User: The surface at issue is a helical face where greasy side chains sit among charged ones, bordered by loops. It belongs to a tautomerase family protein from Actinomycetes, and a nanobody covers it. Here are the starting sequences.
Target: MPIYTCTTTAQGTLRAGAKGDLAAEITRLHAEIKHVPPAYVNVVFSELPQDSVYVGGAPGSPLLIGGWAHRGHPQ
Starting nanobody, the first parent: QVQLQESGGGLVQAGGSLRLSCAASGSISDAYMLTWYRQAPGKQREWVATMLGRRFKNYASSVEGRFTLSRDNAKNTVYLQMNSLKPEDTAVYYCNLYIDGRNYWGQGTQVTVSS

Predicted structure:
């Protein structure tokens, strides 16, 4: 049962509509790539202070998707 | 291994428009999360906009309504259309692709907005 965690900071707060769009796109992409029903995909959102997210040792993106394990193959 | 190259920067008068391109060396899919950042001299890197898939696009409040993301998968290119440019938009603009826990960065393209 895949669980994707979408972490944002205060600078990147997602409006409710944007959260729905992101969850839908993550669900569609995972289901298409893994050939599983969309009902198996879980998406969880959390917000952290800006100083709590770093990527590559620098202040991080306002959006980080944990569990996004696609190998980077173009489709 | 994906290599990215930004282009389309330059000098423009305030109120003008530019379109930045981020071209990838290989095919990219809508499973890549693409982000534009910018960095002005002496400042921290600032998030500008992010897209994933067909529907998800999110913009920094400072650029919303003025900047638009789009994608041309046949050309392996993502665009940032920048309208109503202001001097405070002056920066080096970087594209980033994220997938499988890996980040890929371009070298950046300079945008300079004169008043």
């Amino acid at each position: 049962m895949p669980i994707y965690t979408c972490t944002t900071t205060a600078q990147g707060t997602l409006r409710a509509g944007a959260k729905g769009d992101l969850a839908a796109e993550i669900t569609r992409l995972h289901a298409e790539i893994k050939h599983v029903p969309p009902a198996y995909v879980n998406v969880v959102f959390s917000e952290l202070p800006q100083d709590s997210v770093y990527v590559g040792g620098a202040p991080g993106s306002p959006l980080l998707i944990g569990g996004w394990a696609h190998r980077g193959h173009p489709q | 291994q994906v290599q990215l190259q930004e282009s389309g920067g330059g000098l423009v008068q305030a109120g003008g428009s530019l379109r930045l391109s981020c071209a990838a060396s290989g095919s990219i899919s809508d499973a890549y999360m693409l982000t534009w950042y910018r960095q002005a001299p002496g400042k921290q890197r600032e998030w500008v906009a992010t897209m994933l898939g067909r529907r998800f696009k999110n913009y920094a409040s400072s650029v919303e309504g003025r900047f638009t993301l789009s994608r041309d998968n046949a050309k392996n290119t993502v665009y940032l259309q920048m309208n109503s440019l202001k001097p405070e938009d002056t920066a080096v603009y970087y594209c980033n692709l994220y997938i499988d826990g890996r980040n890929y960065w371009g070298q950046g393209t300079q945008v300079t907005v004169s008043s």
How does the parent sit on that surface?

Expert: Everything here, structures and outcomes alike, is computed by a structural model; the effects are likely but unverified. In the modelled complex, the binder's second loop lies over the target's helices. Its Phe56 touches Leu14, Ala18, Leu22 and Leu63, and its Leu52 touches Leu22 and Leu29. In the first loop, Asp30 forms a salt bridge with the target's Arg28, and Met33 meets Leu63 and Ile65. Binder framework residue Trp47 covers Gly12 and Pro62.

User: What if the first design changes Met33 to Tyr in the first loop and Leu52 to Phe in the second?

Expert: The pair is predicted to be neutral, so the parent stays. Met33 touches the target's Leu63 and Ile65; Tyr33 keeps Ile65, hydrogen-bonds to its backbone and gives up Leu63. Phe52 reaches further than Leu52, adding Glu25, Ile26 and Ile65. The larger ring probably suits this greasy patch, but the added contact brings no predicted gain here.

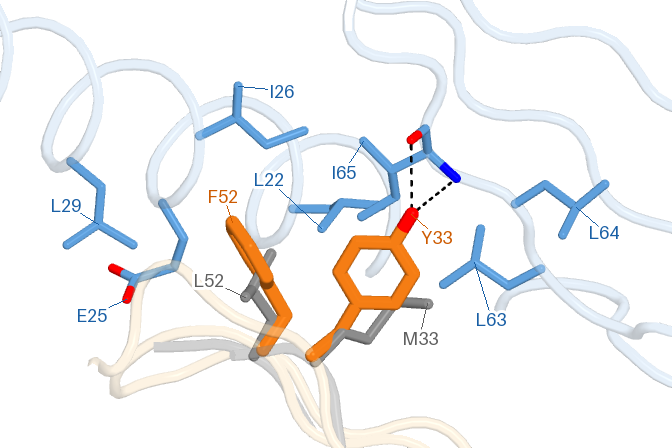
Close-up of Met33 to Tyr and Leu52 to Phe, with the old side chains gray, the new ones orange and target residues including Leu22, Ile26, Leu29 and Ile65 blue. Dashes in these pictures mark polar contacts in a single prediction; some don't hold up in repeat predictions, and the text doesn't count them.

User: Next, from the same parent, take Gly53 to Asp in the second loop and Ile99 to Ser in the third.

Expert: This design comes out plainly behind in the prediction, and the parent is kept. Gly53 only grazes the target's helix. Asp53 forms a salt bridge with Arg28 but also sits near the like-charged Glu25. As the pose shifts, Asp30 loses its own salt bridge with Arg28, so one charge pairing seems to replace another. Ser99 also drops Ile99's contact with Gly72.

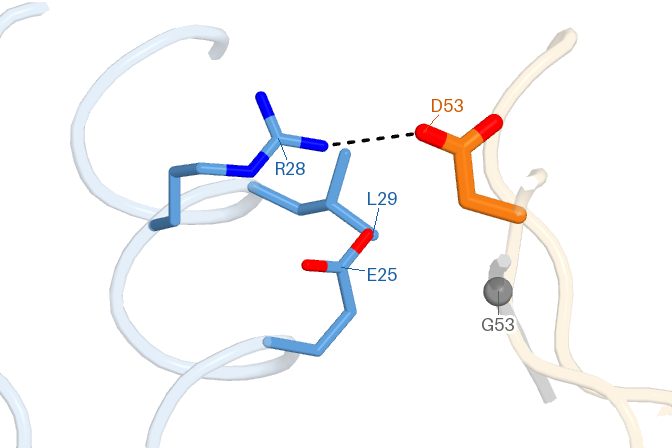
Close-up of Gly53 to Asp beside the target's Glu25, Arg28 and Leu29.

User: Now three substitutions in the parent: Met33 to Tyr, Asn58 to Ile at the edge of the second loop, and Asp100 to Asn in the third.

Expert: The prediction is harmless overall, with no gain, so the parent stands. Tyr33 again bonds to the backbone of the target's Ile65. Ile58 keeps Asn58's contact with Leu14 and adds Leu22. Asn100 loses everything Asp100 held, namely Ala69, His70 and Arg71. The pose shifts as well, and these changes may roughly cancel.

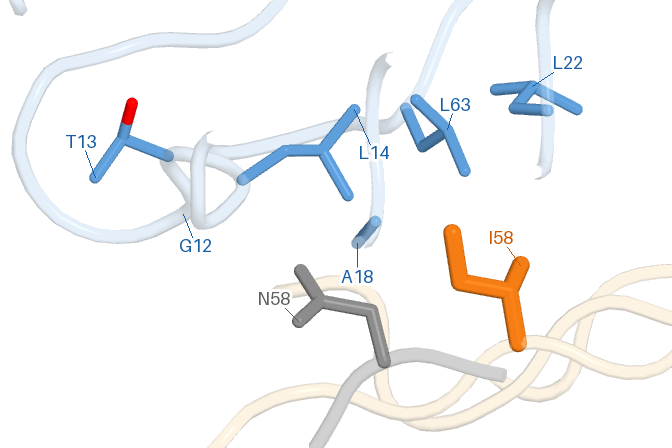
Close-up of Asn58 to Ile near the target's Leu14, Ala18, Leu22 and Leu63.

User: And the same design without the tyrosine, so only Asn58 to Ile and Asp100 to Asn?

Expert: That is predicted to weaken binding, and the parent remains. Ile58 touches Leu14, Ala18 and Leu22 on the target, while Asn100 again holds nothing steadily. The only difference from the previous design is Met33 in place of Tyr33, so the tyrosine appears to offset some of the cost in that company. Whether Ile58 or Asn100 carries that cost can't be separated.

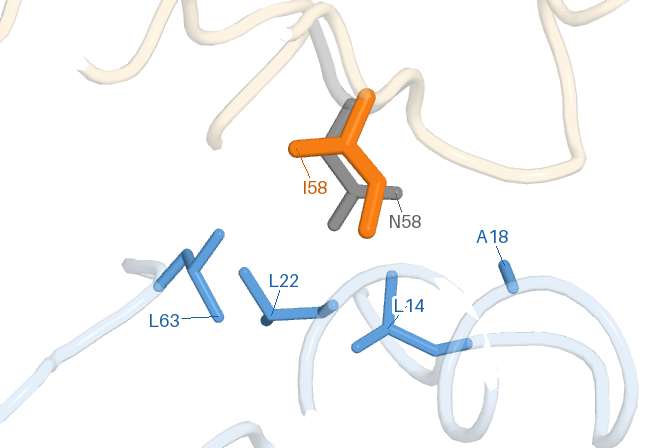
Close-up of Asn58 to Ile near the target's Leu14, Ala18, Leu22 and Leu63, with the old binder laid onto the new pose.

User: What about Arg54 to Tyr and Phe56 to Leu, both in the second loop?

Expert: This is computed to be strongly unfavorable, so the parent is unchanged. Arg54 bonds through its backbone to the target's Glu25 and lies against Arg28, a like charge; Phe56 fills the space around Leu14, Ala18, Leu22 and Leu63. For the new pair the model finds no dependable placement, so the new contacts can't be read. Losing the bulk of Phe56 is one plausible cause, but Tyr54 could equally be to blame.

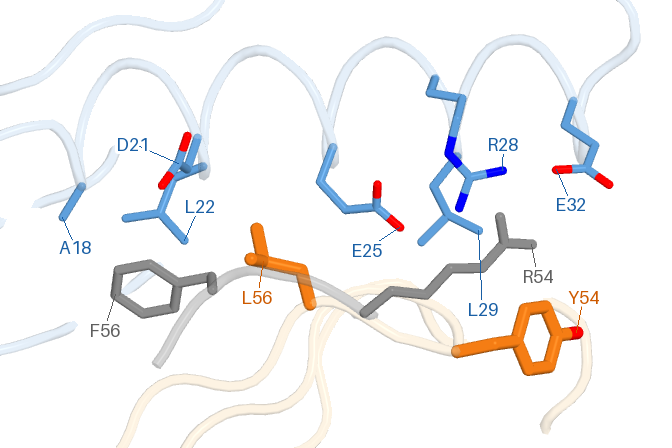
Close-up of Arg54 to Tyr and Phe56 to Leu, with the target's Ala18, Leu22, Glu25 and Arg28 among the residues drawn.

User: In the first loop, try Ile28 to Tyr with Asp30 to Trp.

Expert: The pair comes out level with the parent, which is retained. Neither Ile28 nor Tyr28 holds the target steadily. Asp30 gives up its salt bridge with Arg28, and Trp30 finds no steady partner. Since no clear penalty follows, that exposed salt bridge may contribute little. Elsewhere, Phe56 loses Leu14 and Leu63 while Arg55 gains a backbone bond to Glu25.

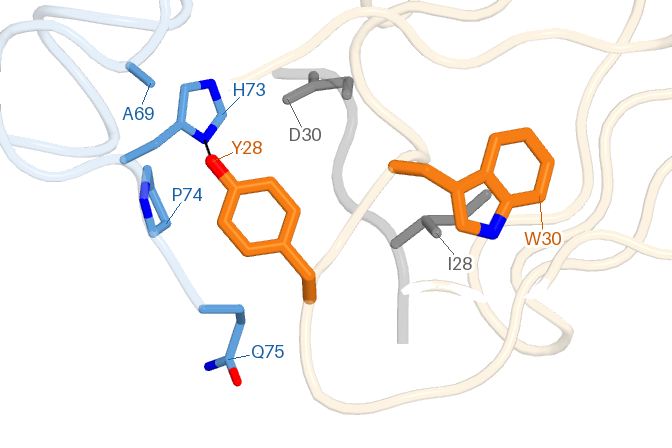
Close-up of Ile28 to Tyr and Asp30 to Trp near the target's Ala69, His73, Pro74 and Gln75, with the old binder laid onto the new pose.

User: Back in the second loop, consider Thr50 to Val and Arg54 to Thr.

Expert: This design is predicted to strengthen binding by a plain margin, and it becomes the parent. Val50 grazes the target's Leu63 much as Thr50 does. Thr54 keeps the backbone bond to Glu25 and adds a hydrogen bond to Arg28, where Arg54 set two positive charges side by side. Relieving that repulsion is a likely reason, though the pose also shifts: Tyr37 gains Pro62, and Asp30 loses Arg28.

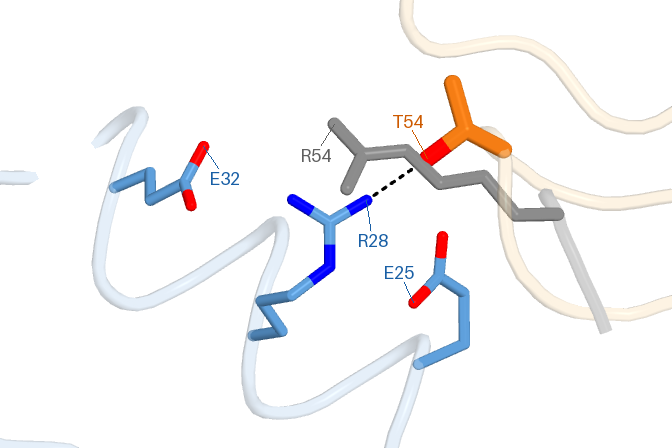
Close-up of Arg54 to Thr beside the target's Glu25, Arg28 and Glu32.

User: With Val50 and Thr54 now in the parent, how do Gly53 to Phe and Thr54 to Arg fare?

Expert: They are predicted to be severely harmful, and the parent holds. Gly53 barely meets the target's Glu25 and Leu29, while Thr54 bonds to Glu25 and Arg28. The model can't place the new complex reliably, so no new contacts can be described. Restoring a positive charge next to Arg28 fits the drop, but the share due to Phe53 is unknown.

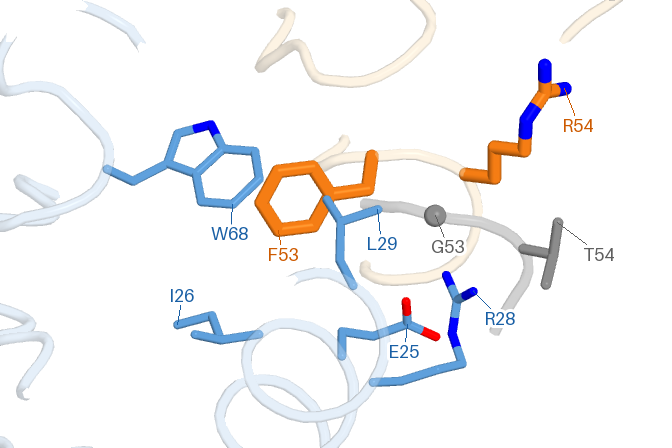
Close-up of Gly53 to Phe and Thr54 to Arg near the target's Glu25, Arg28, Leu29 and Trp68.

User: Then Ala31 to Tyr in the first loop, with Thr54 to Asn and Arg55 to Ser in the second?

Expert: That design falls plainly behind in the prediction, leaving the parent in place. Tyr31 gains the target's Leu29 and Ile33, which Ala31 hardly reaches. Asn54 keeps the backbone bond to Glu25 but loses the hydrogen bond to Arg28. Ser55 hydrogen-bonds to Glu25, yet gives up Arg55's broader contact with Glu25 and Arg28. The smaller serine probably covers less of the helix, though the three effects can't be separated.

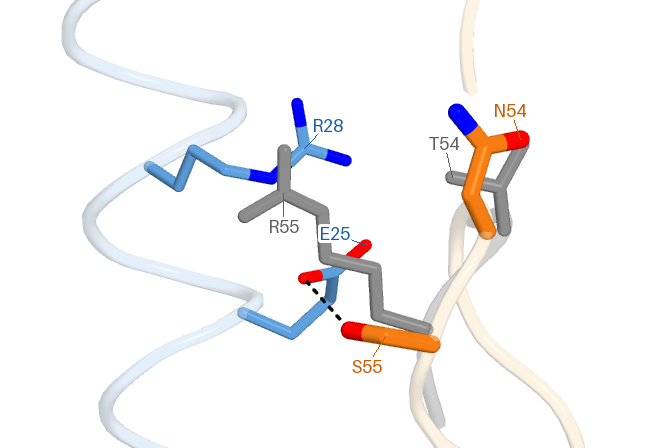
Close-up of Thr54 to Asn and Arg55 to Ser beside the target's Glu25 and Arg28.

User: What do Gly53 to Met and Phe56 to Ile do to the parent?

Expert: The computed effect is strongly unfavorable, and the parent stays. Phe56 lies against the target's Asp21, Leu22 and Glu25, and Gly53 only brushes the helix. With Met53 and Ile56 the model gives no trustworthy pose, so there are no new contacts to compare. Isoleucine lacks the aromatic ring that covers this patch, which may matter, but Met53 arrives at the same time.

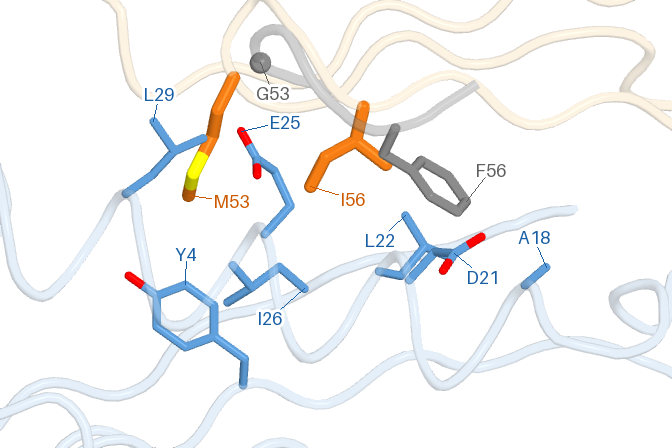
Close-up of Gly53 to Met and Phe56 to Ile, with the target's Asp21, Leu22, Glu25 and Leu29 among the residues drawn.

User: How about Leu52 to Met in the second loop and Asp100 to Asn in the third?

Expert: No real change is predicted, so the parent carries on. Leu52 touches the target's Glu25, Ile26 and Leu29; Met52 trades Leu29 for Leu22. Asp100 has no steady contact in this parent, and Asn100 just grazes Pro74. Methionine is a similarly greasy replacement, which fits the flat result, even though Tyr98 loses its bond to the backbone of Ile65.

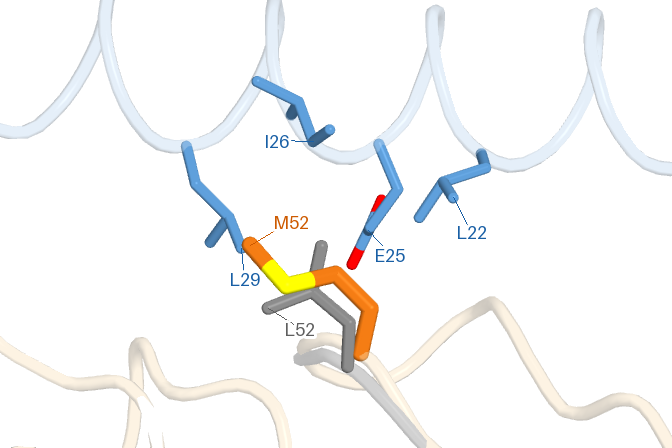
Close-up of Leu52 to Met over the target's Leu22, Glu25, Ile26 and Leu29.

User: Suppose the parent takes Gly53 to Phe together with Asn58 to Ile.

Expert: This pair, too, is predicted to be harmless rather than helpful, and the parent is kept. Phe53 rests on the target's Trp68, and Ile58 on Leu22, where Asn58 only skims Leu14, Arg15 and Ala18. In exchange, Leu52 loses Glu25 and Ile26, and Tyr37 loses its bond to the backbone of Leu63. The new greasy contacts may simply pay for the lost ones.

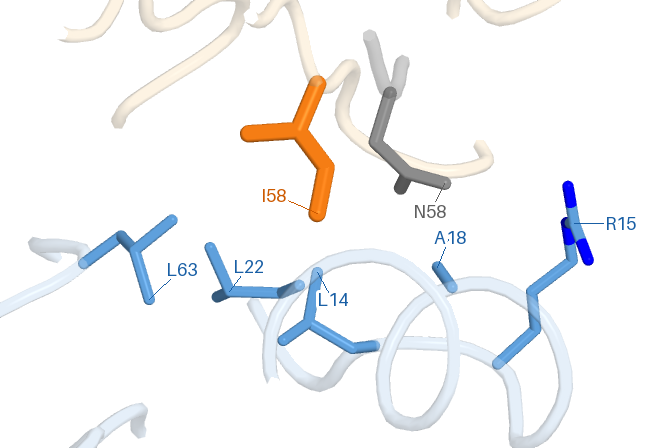
Close-up of Asn58 to Ile near the target's Leu14, Arg15, Ala18 and Leu22.

User: Next come Met33 to Leu, Leu52 to Val, and Tyr59 to Asp just after the second loop's tip.

Expert: The three together come out plainly ahead in the prediction and form the new parent. Leu33 touches the target's Ile65 and Trp68 instead of Leu63 and Ile65. Val52 meets Leu22 and Trp68, giving up Glu25, Ile26 and Leu29. Asp59 makes a salt bridge with Arg15, which Tyr59 barely reaches. That opposite-charge pairing is a likely contributor, but no design isolates it.

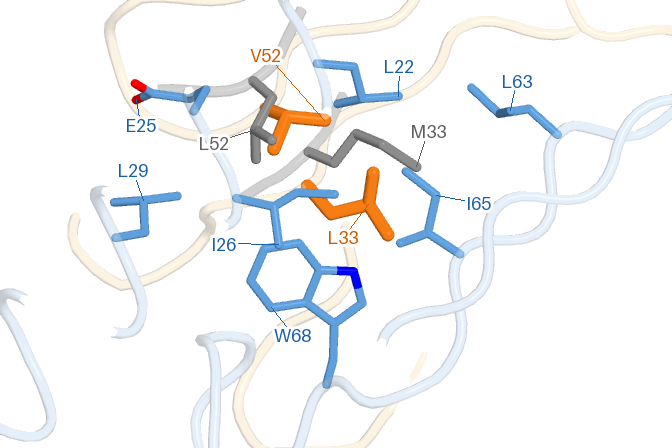
Close-up of Met33 to Leu and Leu52 to Val, with the target's Leu22, Leu29, Ile65 and Trp68 among the residues drawn.

User: From this parent with Leu33, Val52 and Asp59, what follows from Asp30 to Ser and Tyr32 to His in the first loop?

Expert: The prediction barely moves, and the parent remains. Asp30 only skims the target's Arg71, and Ser30 holds nothing steadily. Tyr32 touches Ile33, whereas His32 touches Leu29 and Trp68. Histidine is also a flat aromatic ring, which may be why it is tolerated.

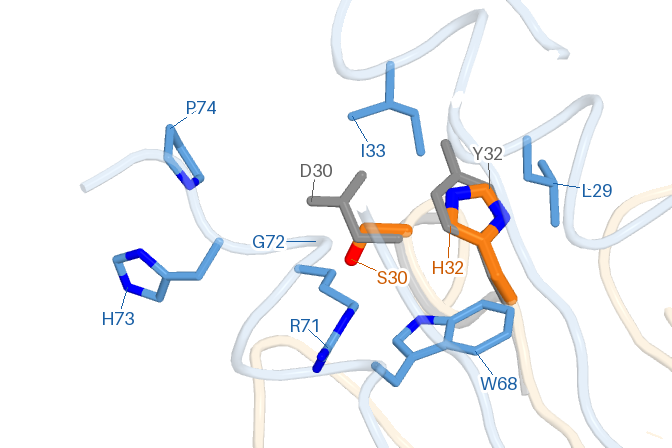
Close-up of Asp30 to Ser and Tyr32 to His, with the target's Leu29, Ile33, Trp68 and Arg71 among the residues drawn.

User: And Val52 to Ile with Phe56 to Leu?

Expert: Binding is predicted to weaken by a large margin, so the parent stands. Ile52 keeps the target's Leu22 and Trp68 and adds Glu25 and Ile26. Leu56 keeps Asp21, Leu22 and Glu25 but loses Ala18, and Thr54 loses its bonds to Glu25 and Arg28. The smaller side chain at 56 is a plausible weak point, though these contacts don't fully explain so large a drop.

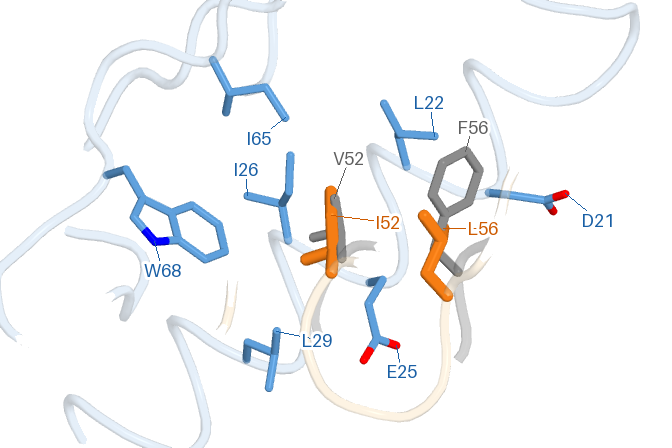
Close-up of Val52 to Ile and Phe56 to Leu, with the target's Leu22, Glu25, Ile26 and Trp68 among the residues drawn.

User: What if Leu33 and Val52 both become Gly, while Gly53 becomes Leu?

Expert: This is computed to be highly unfavorable, and the parent is unchanged. Leu33 covers the target's Ile65 and Trp68, and Val52 covers Leu22 and Trp68. The model finds no reliable pose for the new design, so its contacts stay unknown. Glycine has no side chain to cover greasy residues, a likely part of the problem.

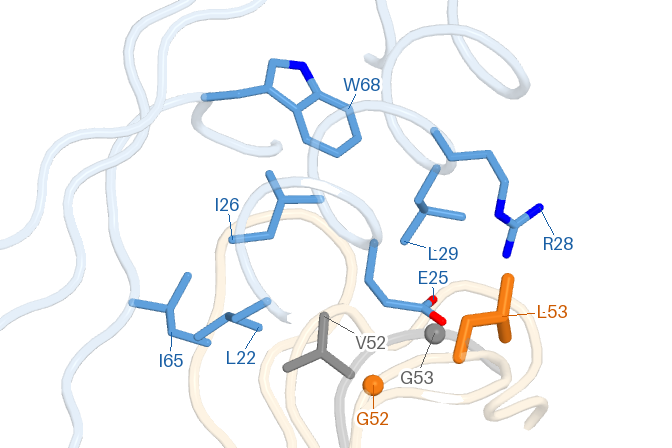
Close-up of Val52 to Gly and Gly53 to Leu near the target's Leu22, Leu29, Ile65 and Trp68.

User: Consider Leu33 to Met with Gly53 to Phe.

Expert: That design lands far behind in the prediction, and the parent is retained. Met33 touches the target's Leu63 rather than Ile65 and Trp68. Phe53 spreads over Leu22, Glu25, Ile26, Leu29, Ile65 and Trp68, but the pose shifts and framework Gln44 loses Gln50 and Gly60. A bulky ring in place of glycine may force that shift; the contacts alone don't account for the size of the loss.

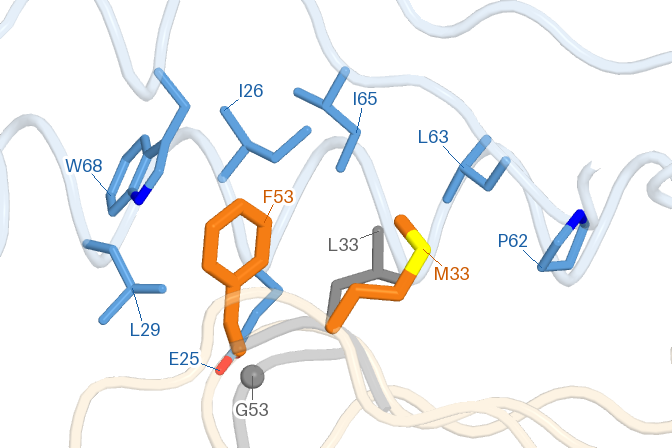
Close-up of Leu33 to Met and Gly53 to Phe, with the target's Leu29, Leu63, Ile65 and Trp68 among the residues drawn and the old binder laid onto the new pose.

User: Now one substitution in each loop: Tyr32 to Glu, Asn58 to Pro and Ile99 to Val.

Expert: Together they are predicted to be badly harmful, so the parent stays. Glu32 moves from the target's Ile33 to Trp68. Pro58 loses Asn58's hydrogen bond to the backbone of Arg15, and Thr54 loses Arg28. Position 99 has no steady contact either way. Putting a charge against greasy residues is one likely fault, but the design can't show which substitution does the damage.

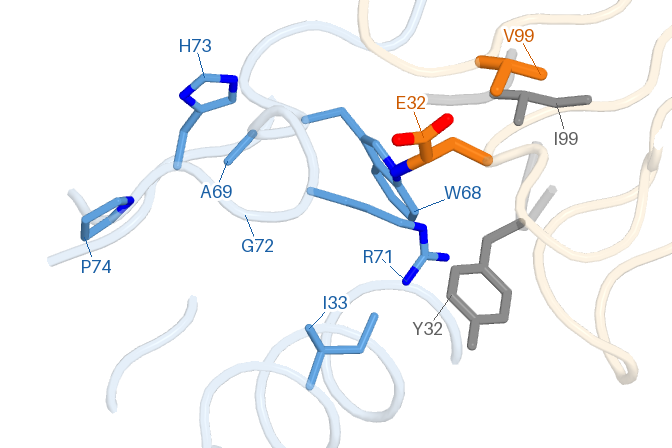
Close-up of Tyr32 to Glu and Ile99 to Val, with the target's Ile33, Trp68, Ala69 and Arg71 among the residues drawn.

User: How does the parent respond to Val52 to Phe and Asn58 to Gly?

Expert: The pair is predicted to be helpful by a plain margin and becomes the parent. Phe52 keeps Val52's contacts with the target's Leu22 and Trp68 and adds Glu25, Ile26, Leu29 and Ile65. Gly58 gives up the bond to the backbone of Arg15 and touches nothing steadily. Wider aromatic cover from Phe52 probably outweighs that loss. Tyr32 also gains Leu29, and Phe56 gains Leu14.

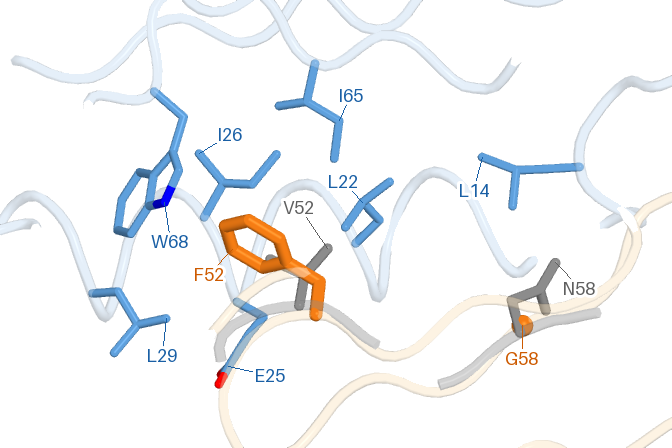
Close-up of Val52 to Phe and Asn58 to Gly, with the target's Leu22, Ile26, Leu29 and Trp68 among the residues drawn.

User: Which design leads once all of these are compared?

Expert: This last one does, and it is predicted to be far better than the starting nanobody. It carries Leu33, Val50, Phe52, Thr54, Gly58 and Asp59, and its modelled interface is confident.
Leading design: QVQLQESGGGLVQAGGSLRLSCAASGSISDAYLLTWYRQAPGKQREWVAVMFGTRFKGDASSVEGRFTLSRDNAKNTVYLQMNSLKPEDTAVYYCNLYIDGRNYWGQGTQVTVSS

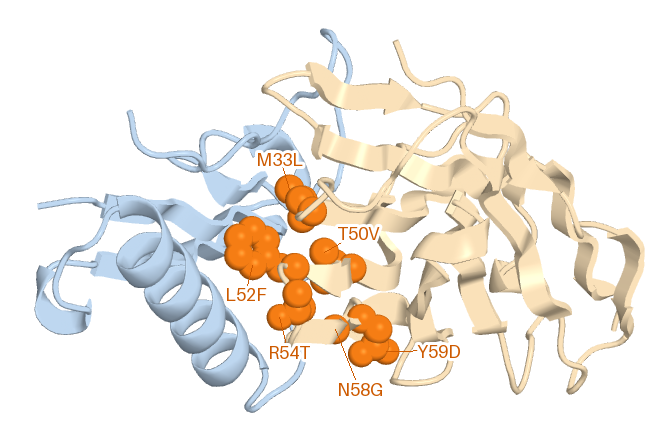
The whole complex, with the target pale blue, the binder pale orange and the side chains that differ from the start as orange spheres.

User: So what does this target want from a binder?

Expert: The predictions favor a greasy, partly aromatic center with well-placed polar groups around it. At binder position 52, Phe gives the broadest cover of the target's Leu22, Ile26, Leu29, Ile65 and Trp68. It is neutral beside Tyr33 and ahead beside Gly58, so its benefit depends on context. Position 33 suits a greasy side chain such as Leu against Ile65, with Tyr also tolerated. Phe56 looks worth keeping: every design that trims it to Leu or Ile falls far behind, though always with a second substitution.

Around that center, Thr54 pairs with Glu25 and Arg28, and the designs that replace it all fall behind, again in company. Asp59 suits Arg15 through opposite charge. Framework residues Tyr37, Gln44, Arg45 and Trp47 also hold the target's loops, but no design tests them.

As for what to avoid, larger side chains at Gly53 never come out ahead, and most fall behind. A positive charge at 54 faces Arg28, and a negative one at 32 meets greasy surface; both appear only in designs that lose ground or in the original parent. Asp30's salt bridge seems dispensable, and position 58 needs no contact of its own. Because most substitutions come in groups, these are leanings to test, not rules.